Target, the bacterial protein YdeP: MRYIGGKWKAVILIHLIEKKRYNELRKELPMVTERTISLQLKELEEDGLIIRTVHTDKPPLKVEYELTDFGKTLIPLLMNIAQWGKETAEKQDRISVAVGQ
Starting design, an antibody Fv with heavy chain (HC) and light chain (LC), each numbered sequentially: VH: QVQLVQSGGEVKKPGASVKVSCKASGYDMKFAAMSWVRQAPGQGLEWMGWISTLLKEAKYAQKVQGRVSMTIDTHTSTANMELRSLRSDDTAVYYCAKTRLSFSAGRFYPTIEVWGQGTTVTVSS VL: DVVMTQSPLSLPVTLGQPASISCRSSQSLLLSAGNNWLSWFQQRPGQSPRRLIYKGSNRASGVPDRFSGSGSGTDFTLKISRVEAEDVGVYYCMQSLQTPETFGGGTKVEIK

Folding the sequences together gives this model.
Amino acid sequence: MRYIGGKWKAVILIHLIEKKRYNELRKELPMVTERTISLQLKELEEDGLIIRTVHTDKPPLKVEYELTDFGKTLIPLLMNIAQWGKETAEKQDRISVAVGQ
Amino acid sequence: QVQLVQSGGEVKKPGASVKVSCKASGYDMKFAAMSWVRQAPGQGLEWMGWISTLLKEAKYAQKVQGRVSMTIDTHTSTANMELRSLRSDDTAVYYCAKTRLSFSAGRFYPTIEVWGQGTTVTVSS
Amino acid sequence: DVVMTQSPLSLPVTLGQPASISCRSSQSLLLSAGNNWLSWFQQRPGQSPRRLIYKGSNRASGVPDRFSGSGSGTDFTLKISRVEAEDVGVYYCMQSLQTPETFGGGTKVEIK
Repeated sequence: MRYIGGKWKAVILIHLIEKKRYNELRKELPMVTERTISLQLKELEEDGLIIRTVHTDKPPLKVEYELTDFGKTLIPLLMNIAQWGKETAEKQDRISVAVGQ
Repeated sequence: QVQLVQSGGEVKKPGASVKVSCKASGYDMKFAAMSWVRQAPGQGLEWMGWISTLLKEAKYAQKVQGRVSMTIDTHTSTANMELRSLRSDDTAVYYCAKTRLSFSAGRFYPTIEVWGQGTTVTVSS
Repeated sequence: DVVMTQSPLSLPVTLGQPASISCRSSQSLLLSAGNNWLSWFQQRPGQSPRRLIYKGSNRASGVPDRFSGSGSGTDFTLKISRVEAEDVGVYYCMQSLQTPETFGGGTKVEIK
């Protein structure tokens, strides 16, 4: 769980199944502050789960993120955890899991 | 380079079944869906369904529900679509299509990206 | 089901002139992040379809810049700024917001 620890890391990884620009990712996660998302992305990159690409061909500077091959290996696990949490929440009516919903 | 190569054309009688194969290369099938779309002669495109191993889910168009089965074998990089109890109005070109799984607003949205070359299925008595 | 309506059904054009194809959906395709779940495909005679535009306005890799997508919500337009002979074919819009995914009826572009 080290690799998906932190409040938003799992959600960010699922969003990056498709390569996304930083601004697109921000729009998908409006509940997350810019500082928090930047810190989480930096930690994910340092752990080898995502690749950060800076495009210098066109101002303003565009930054894109995508999963590494290693990062992709976590996605099935995250989907399984989300399914278990969804089934548990429906049974109890009071608990929800953020991943996938 | 993403490429989808489909099995050859087939001629079938009403009541028979057909299995169309789609061999994928240039991407990991585990992380995308496969859509199937057909086109009757001189007609538009008709969505038949999609399948995803990541989502552990398949969705079929109501018109073919109960007659269609879709599978993905990630070891052979091959998707298959089987259509049973064929009727003359099933005569069409059948396409497989690599489908991106986009996550947005808490849901996955399958979006067609790359098409196979098509497989002609003719159903005649 | 989301109904996709294209117009015109047939579009004769003169080489070098602009062309415009309309697509209207029975429900909004705009999601909270500002994305429209609308794609445009081109099918040349005798060929399989190819993607031109995704998410309403993004040009797919390898698609000439004379193709552009615009619109939002329920009304979408595909424009070809200067039609070339290779642009002959049938153009389809498709929504991917909800199952069943649905296509427009197609617009046949022909050279006059």
Structures and outcomes here are all computed: each result is a predicted change in binding, and none has been measured.

## Design 1: HC L101E, G106N, R107P; LC K55R

Together, HC L101E, G106N and R107P with LC K55R are predicted to destabilize the complex by a large margin relative to the incumbent, here the starting design. None of the four mutations is kept. In the incumbent, LC K55 forms a salt bridge with target E18, HC L101 lightly contacts target I17 and E18, HC G106 grazes target Q101, and HC R107 has no lasting contact. The model finds no reliable placement for the variant, so its new contacts can't be read. One plausible factor is that L101E sets a negative charge near the acidic E18, though the bundle doesn't isolate it.

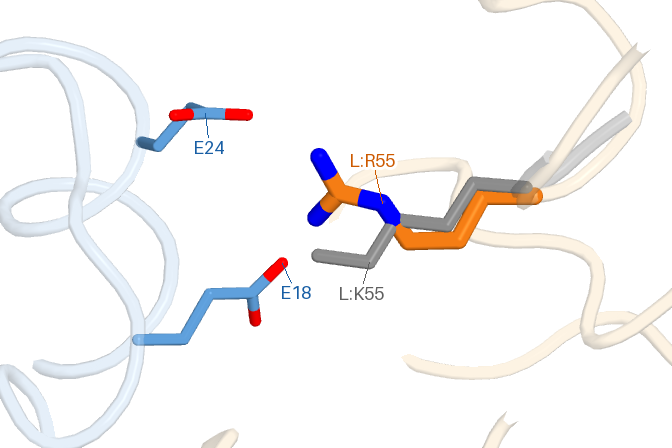
LC K55R near target E18 and E24, with the variant laid onto the earlier design's pose; the old side chain is gray, the new one orange and the target's residues blue. The close-ups each come from a single predicted structure, whose polar contacts are dashed; the text follows the consensus of the predictions, so the two can differ.

## Design 2: HC R100T

HC R100T, a single mutation, is predicted to strengthen binding plainly, and T100 enters the incumbent. Position 100 lies in CDR-H3, where both the old arginine and the new threonine rest against target E18. Losing a positive charge beside an acidic residue might be expected to cost something, yet the prediction goes the other way. The contacts look alike before and after, so they don't explain the gain.

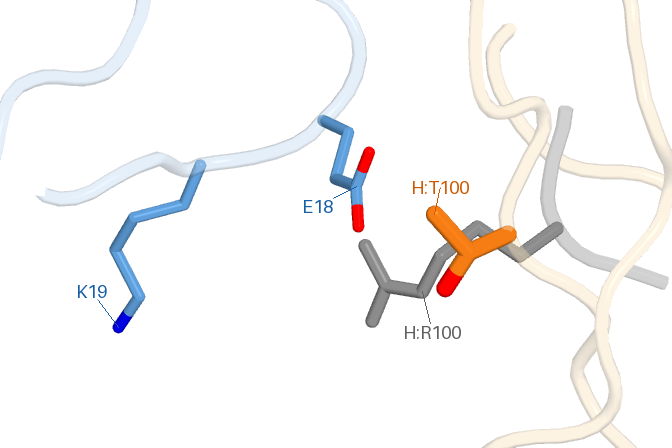
HC R100T beside target E18 and K19.

## Design 3: HC F31Y, T53V, T100Q; LC L97S

HC F31Y, T53V and T100Q, combined with LC L97S, are predicted to stabilize the complex, a plain improvement. All four mutations are carried forward. In CDR-H1, F31 lies against target K72, I75 and P76; Y31 stays against K72 and P76 and adds a side-chain H-bond to the backbone of K72. In CDR-H3, Q100 keeps T100's contact with target E18 and adds a side-chain H-bond to the backbone of I17. Neither HC position 53 nor LC position 97 contacts the target. Elsewhere, HC L54 now reaches target P76, and the backbone of HC A105 H-bonds to target E28. The new polar groups at 31 and 100 probably help, but the credit can't be divided.

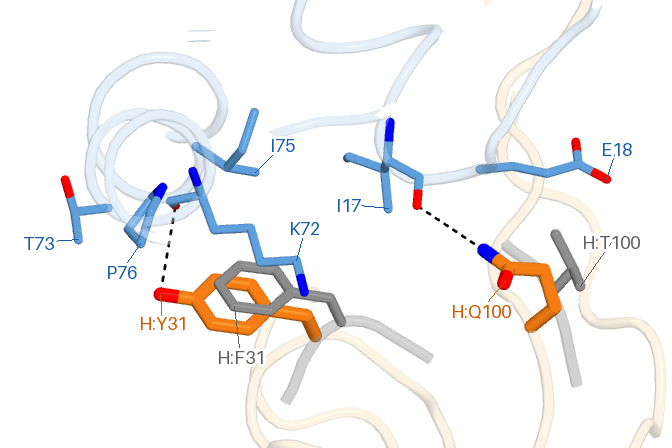
HC F31Y and T100Q among target I17, E18, K72, T73, I75 and P76.

## Design 4: HC Y31P, F103L, A105V, F108K

The HC mutations Y31P, F103L, A105V and F108K are jointly predicted to weaken binding greatly, and the incumbent stands. They replace residues that all do visible work. Y31 engages target K72 and P76; F103 covers target I14 and H15, while its backbone H-bonds to H15 and K20; the backbone of A105 H-bonds to target E28; and F108 sits against target I14, I17 and M79. The modelled complex is too uncertain to show what replaces these contacts. F108K would bring a charge to a greasy patch, a likely burden, but no single mutation can be blamed.

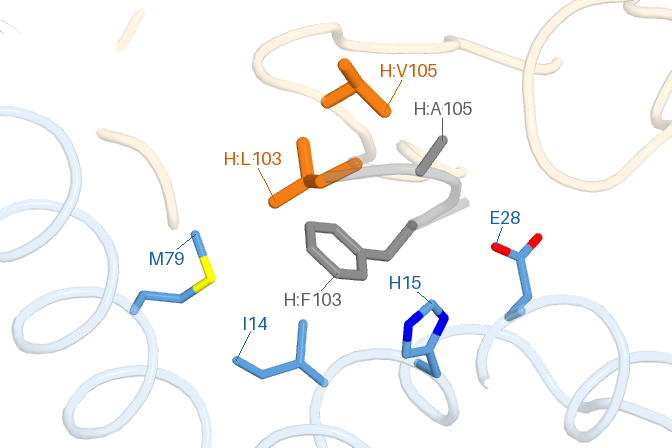
HC F103L and A105V near target I14, H15, E28 and M79, with the variant laid onto the earlier design's pose.

## Design 5: HC Y31F, F103L; LC L31D, T99V

With HC Y31F and F103L plus LC L31D and T99V, the complex is predicted to be destabilized, a plain loss. The mutations are dropped. F31 still lies against target K72 and P76 but has no hydroxyl, so the H-bond to the K72 backbone disappears. L103 retains every listed contact of F103, including the backbone H-bonds to target H15 and K20. LC positions 31 and 99 touch nothing on the target. The H-bonds from HC S104 and A105 to target E28 are also lost. Fewer polar contacts probably contribute, whichever mutation is the source.

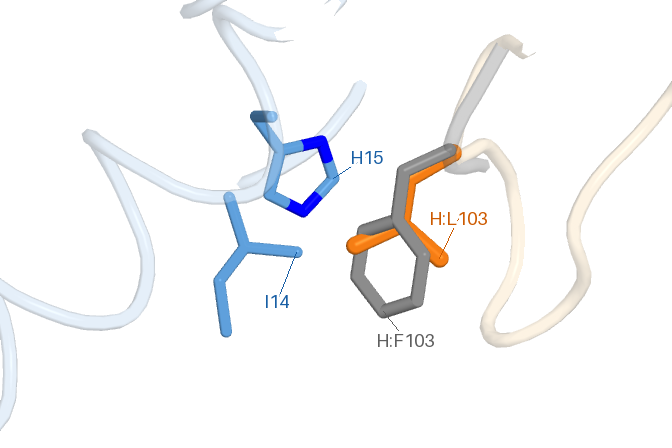
HC F103L against target I14 and H15.

## Design 6: HC K30V

HC K30V on its own is predicted to leave binding about where it was, so K30 stays in the incumbent. This CDR-H1 position has no lasting contact with the target as lysine or as valine. The flat result is consistent with a side chain that lies outside the interface.

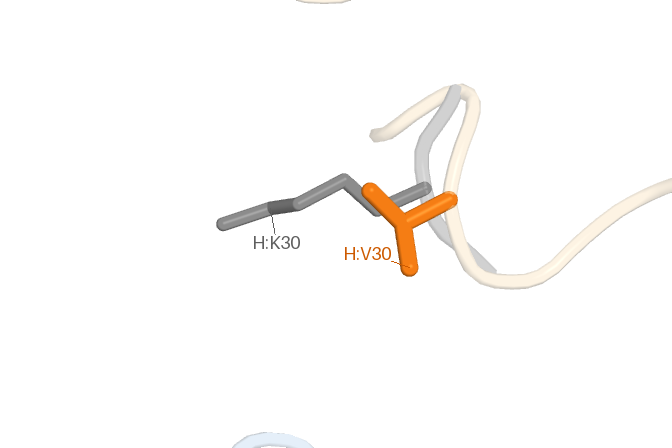
HC K30V, with no target residue close enough to be drawn.

## Design 7: HC Y31D, L54F, K56S, F108L

The combination of HC Y31D, L54F, K56S and F108L is predicted to weaken binding severely, and none of it is retained. D31 gains a salt bridge with target K72 but loses P76 and the H-bond to the K72 backbone. F54 moves from target I75, P76 and M79 to I17, K72 and I75. S56 gives up a slight contact with target N80, and L108 keeps only a light touch on I17 and M79 where F108 also covers I14. The binder shifts as well. HC Q100 loses its H-bond to the I17 backbone, the HC F103 backbone loses H15, and LC N35 loses its H-bond to target E28, while HC S102 and LC A33 gain contacts with E18 and E28. The new salt bridge evidently doesn't offset the whole set of changes.

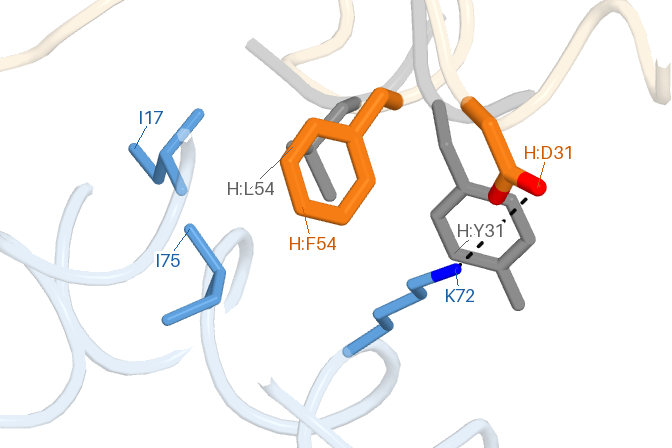
HC Y31D and L54F near target I17, K72 and I75, with the old binder laid onto the new pose.

## Design 8: HC Y31A

HC Y31A, tested alone, is predicted to destabilize the complex plainly, and Y31 remains. The tyrosine's contacts with target K72 and P76 vanish, along with its H-bond to the K72 backbone. A31 retains only a faint contact with target I17, and HC L54 loses its hold on P76. Alanine has neither the ring nor the hydroxyl, which likely accounts for the loss. Because nothing else is mutated, this is direct predicted evidence that the side chain at 31 matters.

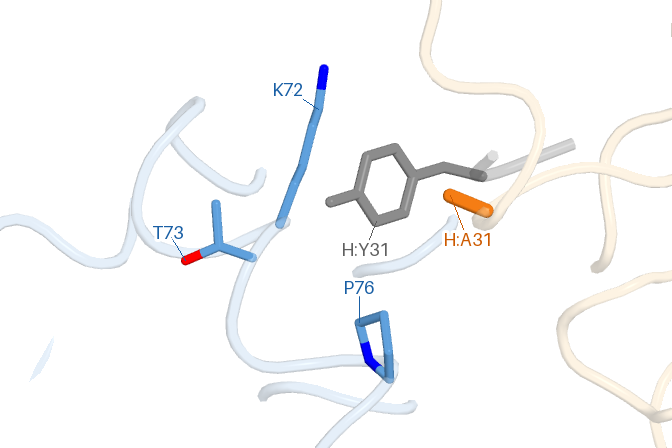
HC Y31A near target K72, T73 and P76.

## Design 9: HC T99S

For HC T99S, the predicted effect on binding is negligible, and the incumbent keeps T99. Although the residue belongs to CDR-H3, neither threonine nor serine has a lasting contact with the target. The swap is also small, one short hydroxyl side chain for another. Being in a loop that binds doesn't make every residue a contact.

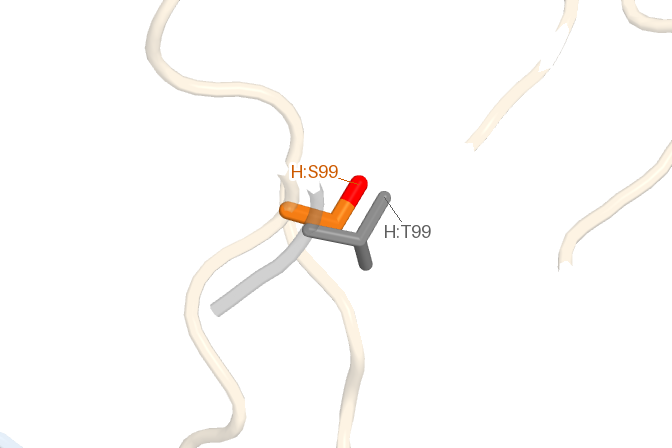
HC T99S, with no target residue close enough to be drawn.

## Design 10: HC K56Q

HC K56Q is predicted to make no real difference to binding, and the incumbent is unchanged. K56, in CDR-H2, brushes target N80, and Q56 loses even that. The lysine's positive charge goes too, again at no predicted cost. A contact this slight probably contributes little.

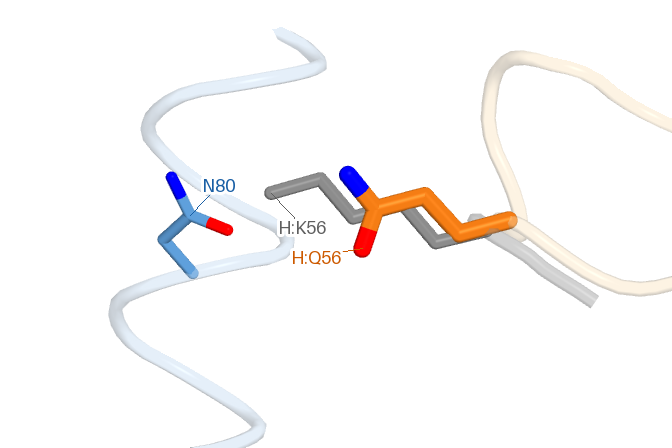
HC K56Q near target N80.

## Design 11: LC T99V

LC T99V is predicted to leave the complex about as stable as before, so T99 is kept. This CDR-L3 residue doesn't touch the target in either form. The model does show a new H-bond from the backbone of LC G34 to target K27, but the prediction doesn't improve with it. An extra contact in a model need not mean stronger predicted binding.

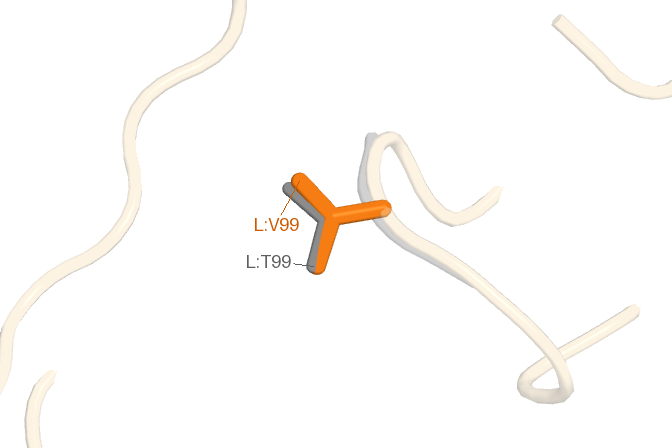
LC T99V, with no target residue close enough to be drawn.

## Design 12: HC L55I, K56F, L101D; LC N58G

HC L55I, K56F and L101D, taken with LC N58G, are predicted to weaken binding by a large margin. All four are discarded. The original residues have modest roles: L55 grazes target M79, K56 grazes N80, L101 lightly contacts I17 and E18, and LC N58 contacts nothing. The variant's placement is again unreliable, so the contacts can't show the cause. As with L101E in Design 1, L101D brings a negative charge close to target E18, and repulsion is a reasonable but unisolated suspect.

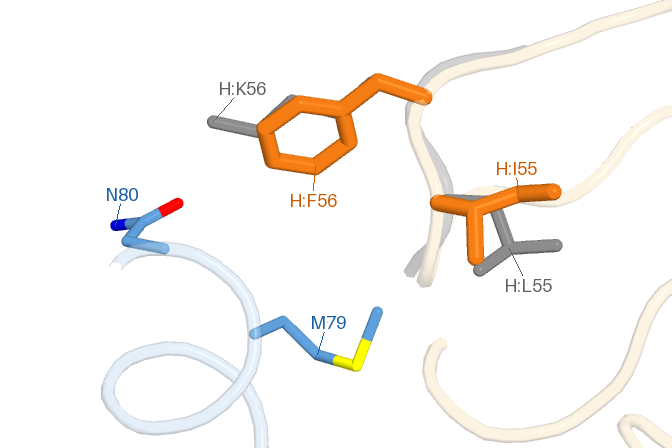
HC L55I and K56F near target M79 and N80, with the variant laid onto the earlier design's pose.

## Design 13: HC F103Y

HC F103Y is predicted to neither strengthen nor weaken binding appreciably, and F103 stays. Y103 keeps the contacts with target I14 and H15, as well as the backbone H-bonds to H15 and K20. Both side chains are aromatic and similar in size, which fits the flat result. The added hydroxyl makes no listed H-bond with the target.

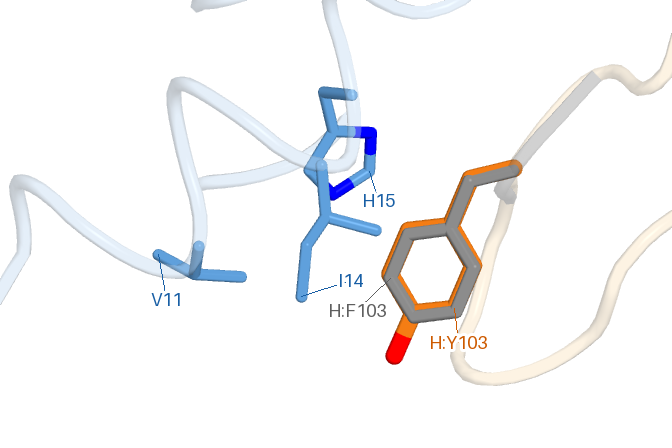
HC F103Y near target V11, I14 and H15.

## Design 14: HC K30V, K56Q, F108W; LC L31N

HC K30V, K56Q and F108W, joined by LC L31N, are predicted to stabilize the complex, a plain gain. All four mutations enter the incumbent. W108 covers the same target residues as F108: I14, I17 and M79. V30 and LC N31 have no lasting contact, while Q56 now skims target V97. The binder shifts slightly in its pose, and the F103 backbone loses its H-bond to H15 but keeps the one to K20. K30V and K56Q are each neutral when tested alone, so F108W is a natural candidate: a larger aromatic ring may suit this hydrophobic patch. LC L31N and the combination itself remain possible contributors.

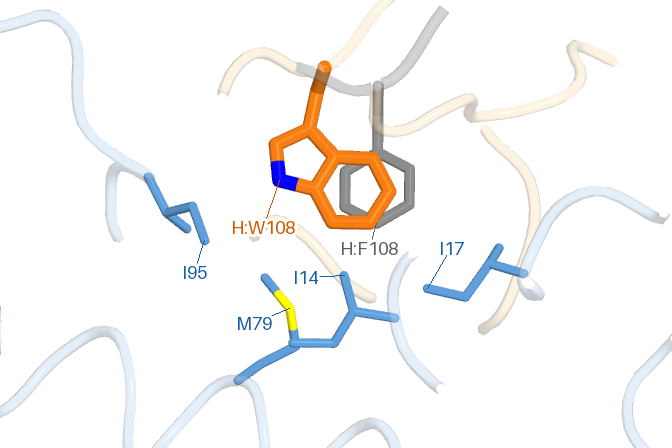
HC F108W near target I14, I17, M79 and I95.

## Design 15: HC Y31F, Q56K, Q100V, W108F

The HC mutations Y31F, Q56K, Q100V and W108F are together predicted to weaken binding, a plain setback, and the incumbent holds. F31 regains target I75 beside K72 and P76 but loses the H-bond to the K72 backbone. V100 still rests on target E18 but can't make the side-chain H-bond to the I17 backbone. F108 keeps I17 and M79 and loses I14. Against these losses, K56 H-bonds to target N80, and the F103 backbone recovers H15 as the pose shifts. Removing polar groups at 31 and 100 probably hurts, though W108F may share the cost.

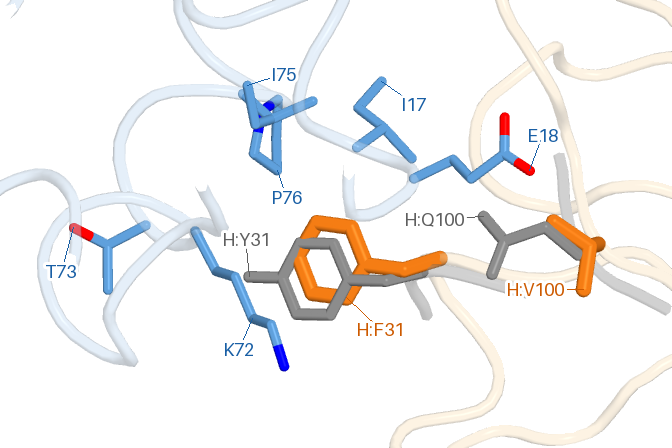
HC Y31F and Q100V near target I17, E18, K72, T73, I75 and P76.

## Design 16: HC Q56I, A58T, A105G; LC A33G

HC Q56I, A58T and A105G with LC A33G are predicted to destabilize the complex strongly, and none is adopted. The listed contacts change little. G105 keeps its backbone H-bond to target E28, LC G33 still lightly meets K27 and E28, and position 58 has no lasting contact. I56 loses a faint touch on V97, while the F103 backbone gains an H-bond to H15 as the pose shifts. These contacts don't explain so large a drop.

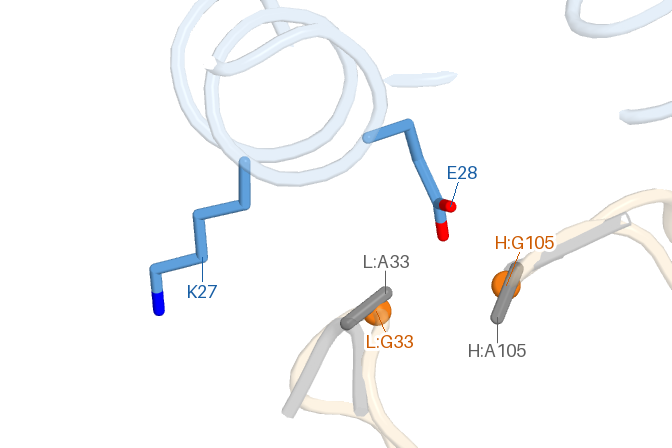
HC A105G and LC A33G near target K27 and E28.

## Design 17: HC M29I, Q100V, F103Y, A105G

HC M29I, Q100V, F103Y and A105G, as a set, are predicted to weaken binding plainly, so the incumbent is unchanged. V100 keeps its contact with target E18 but loses the H-bond to the I17 backbone. Y103 retains I14 and H15, and its backbone now H-bonds to both H15 and K20. G105 preserves the backbone H-bond to E28, and position 29 has no lasting contact. The pose shifts too. The lost polar contact at 100 is a likely contributor, but the set doesn't isolate it.

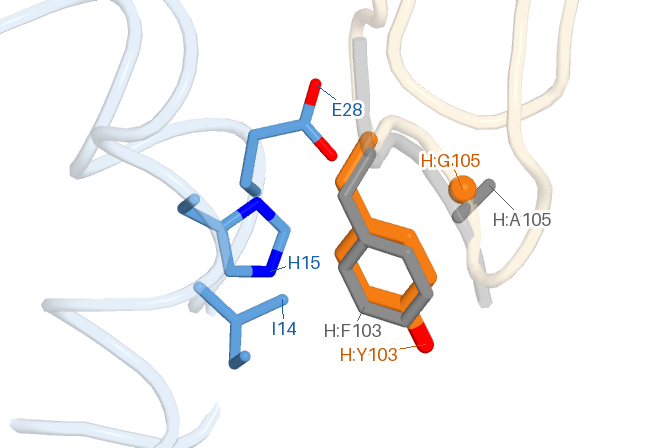
HC F103Y and A105G near target I14, H15 and E28.

## What YdeP wants from a binder

The overall best is Design 14, predicted to bind far more strongly than the starting design. Final sequence: VH: QVQLVQSGGEVKKPGASVKVSCKASGYDMVYAAMSWVRQAPGQGLEWMGWISVLLQEAKYAQKVQGRVSMTIDTHTSTANMELRSLRSDDTAVYYCAKTQLSFSAGRWYPTIEVWGQGTTVTVSS VL: DVVMTQSPLSLPVTLGQPASISCRSSQSLLNSAGNNWLSWFQQRPGQSPRRLIYKGSNRASGVPDRFSGSGSGTDFTLKISRVEAEDVGVYYCMQSSQTPETFGGGTKVEIK

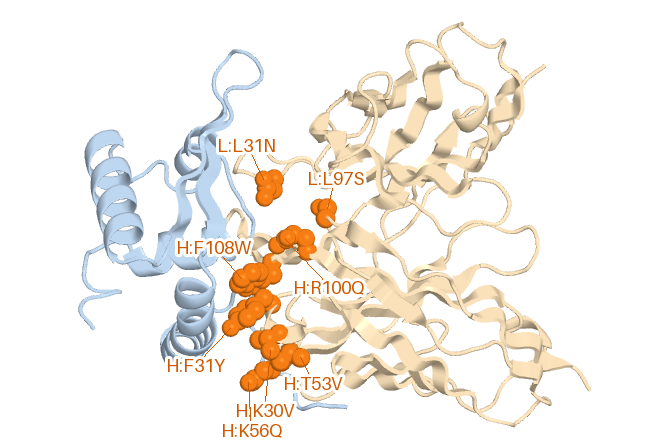
The whole final complex, with the target pale blue, the binder pale orange and the side chains that differ from the start shown as orange spheres.

The predictions favor a binder that covers a hydrophobic patch and satisfies the polar groups around it. HC 108 meets target I14, I17 and M79, and a large aromatic residue looks best there; lysine and leucine appear only in sets that fare badly. HC L54 adds greasy contact with I75, P76 and M79. HC 103 tolerates phenylalanine or tyrosine, while leucine remains unresolved.

HC 31 has the clearest support. Tyrosine combines ring contacts with an H-bond to the K72 backbone, and alanine alone is predicted to cost binding. At HC 100, glutamine is the best-supported choice because it can H-bond to the I17 backbone; valine can't, and both sets containing it lose.

Around the acidic target residues E18 and E28, the model uses LC K55, HC S102, HC S104, LC N35 and the backbone of HC A105. Keeping these is sensible, though their individual worth is untested. Acidic residues at HC 101, near E18, are best avoided, with the caution that they were only tried in company. HC 30, HC 56 and LC 99 offer some freedom, since K30V, K56Q and T99V are each neutral alone, but that freedom may not extend to every substitution.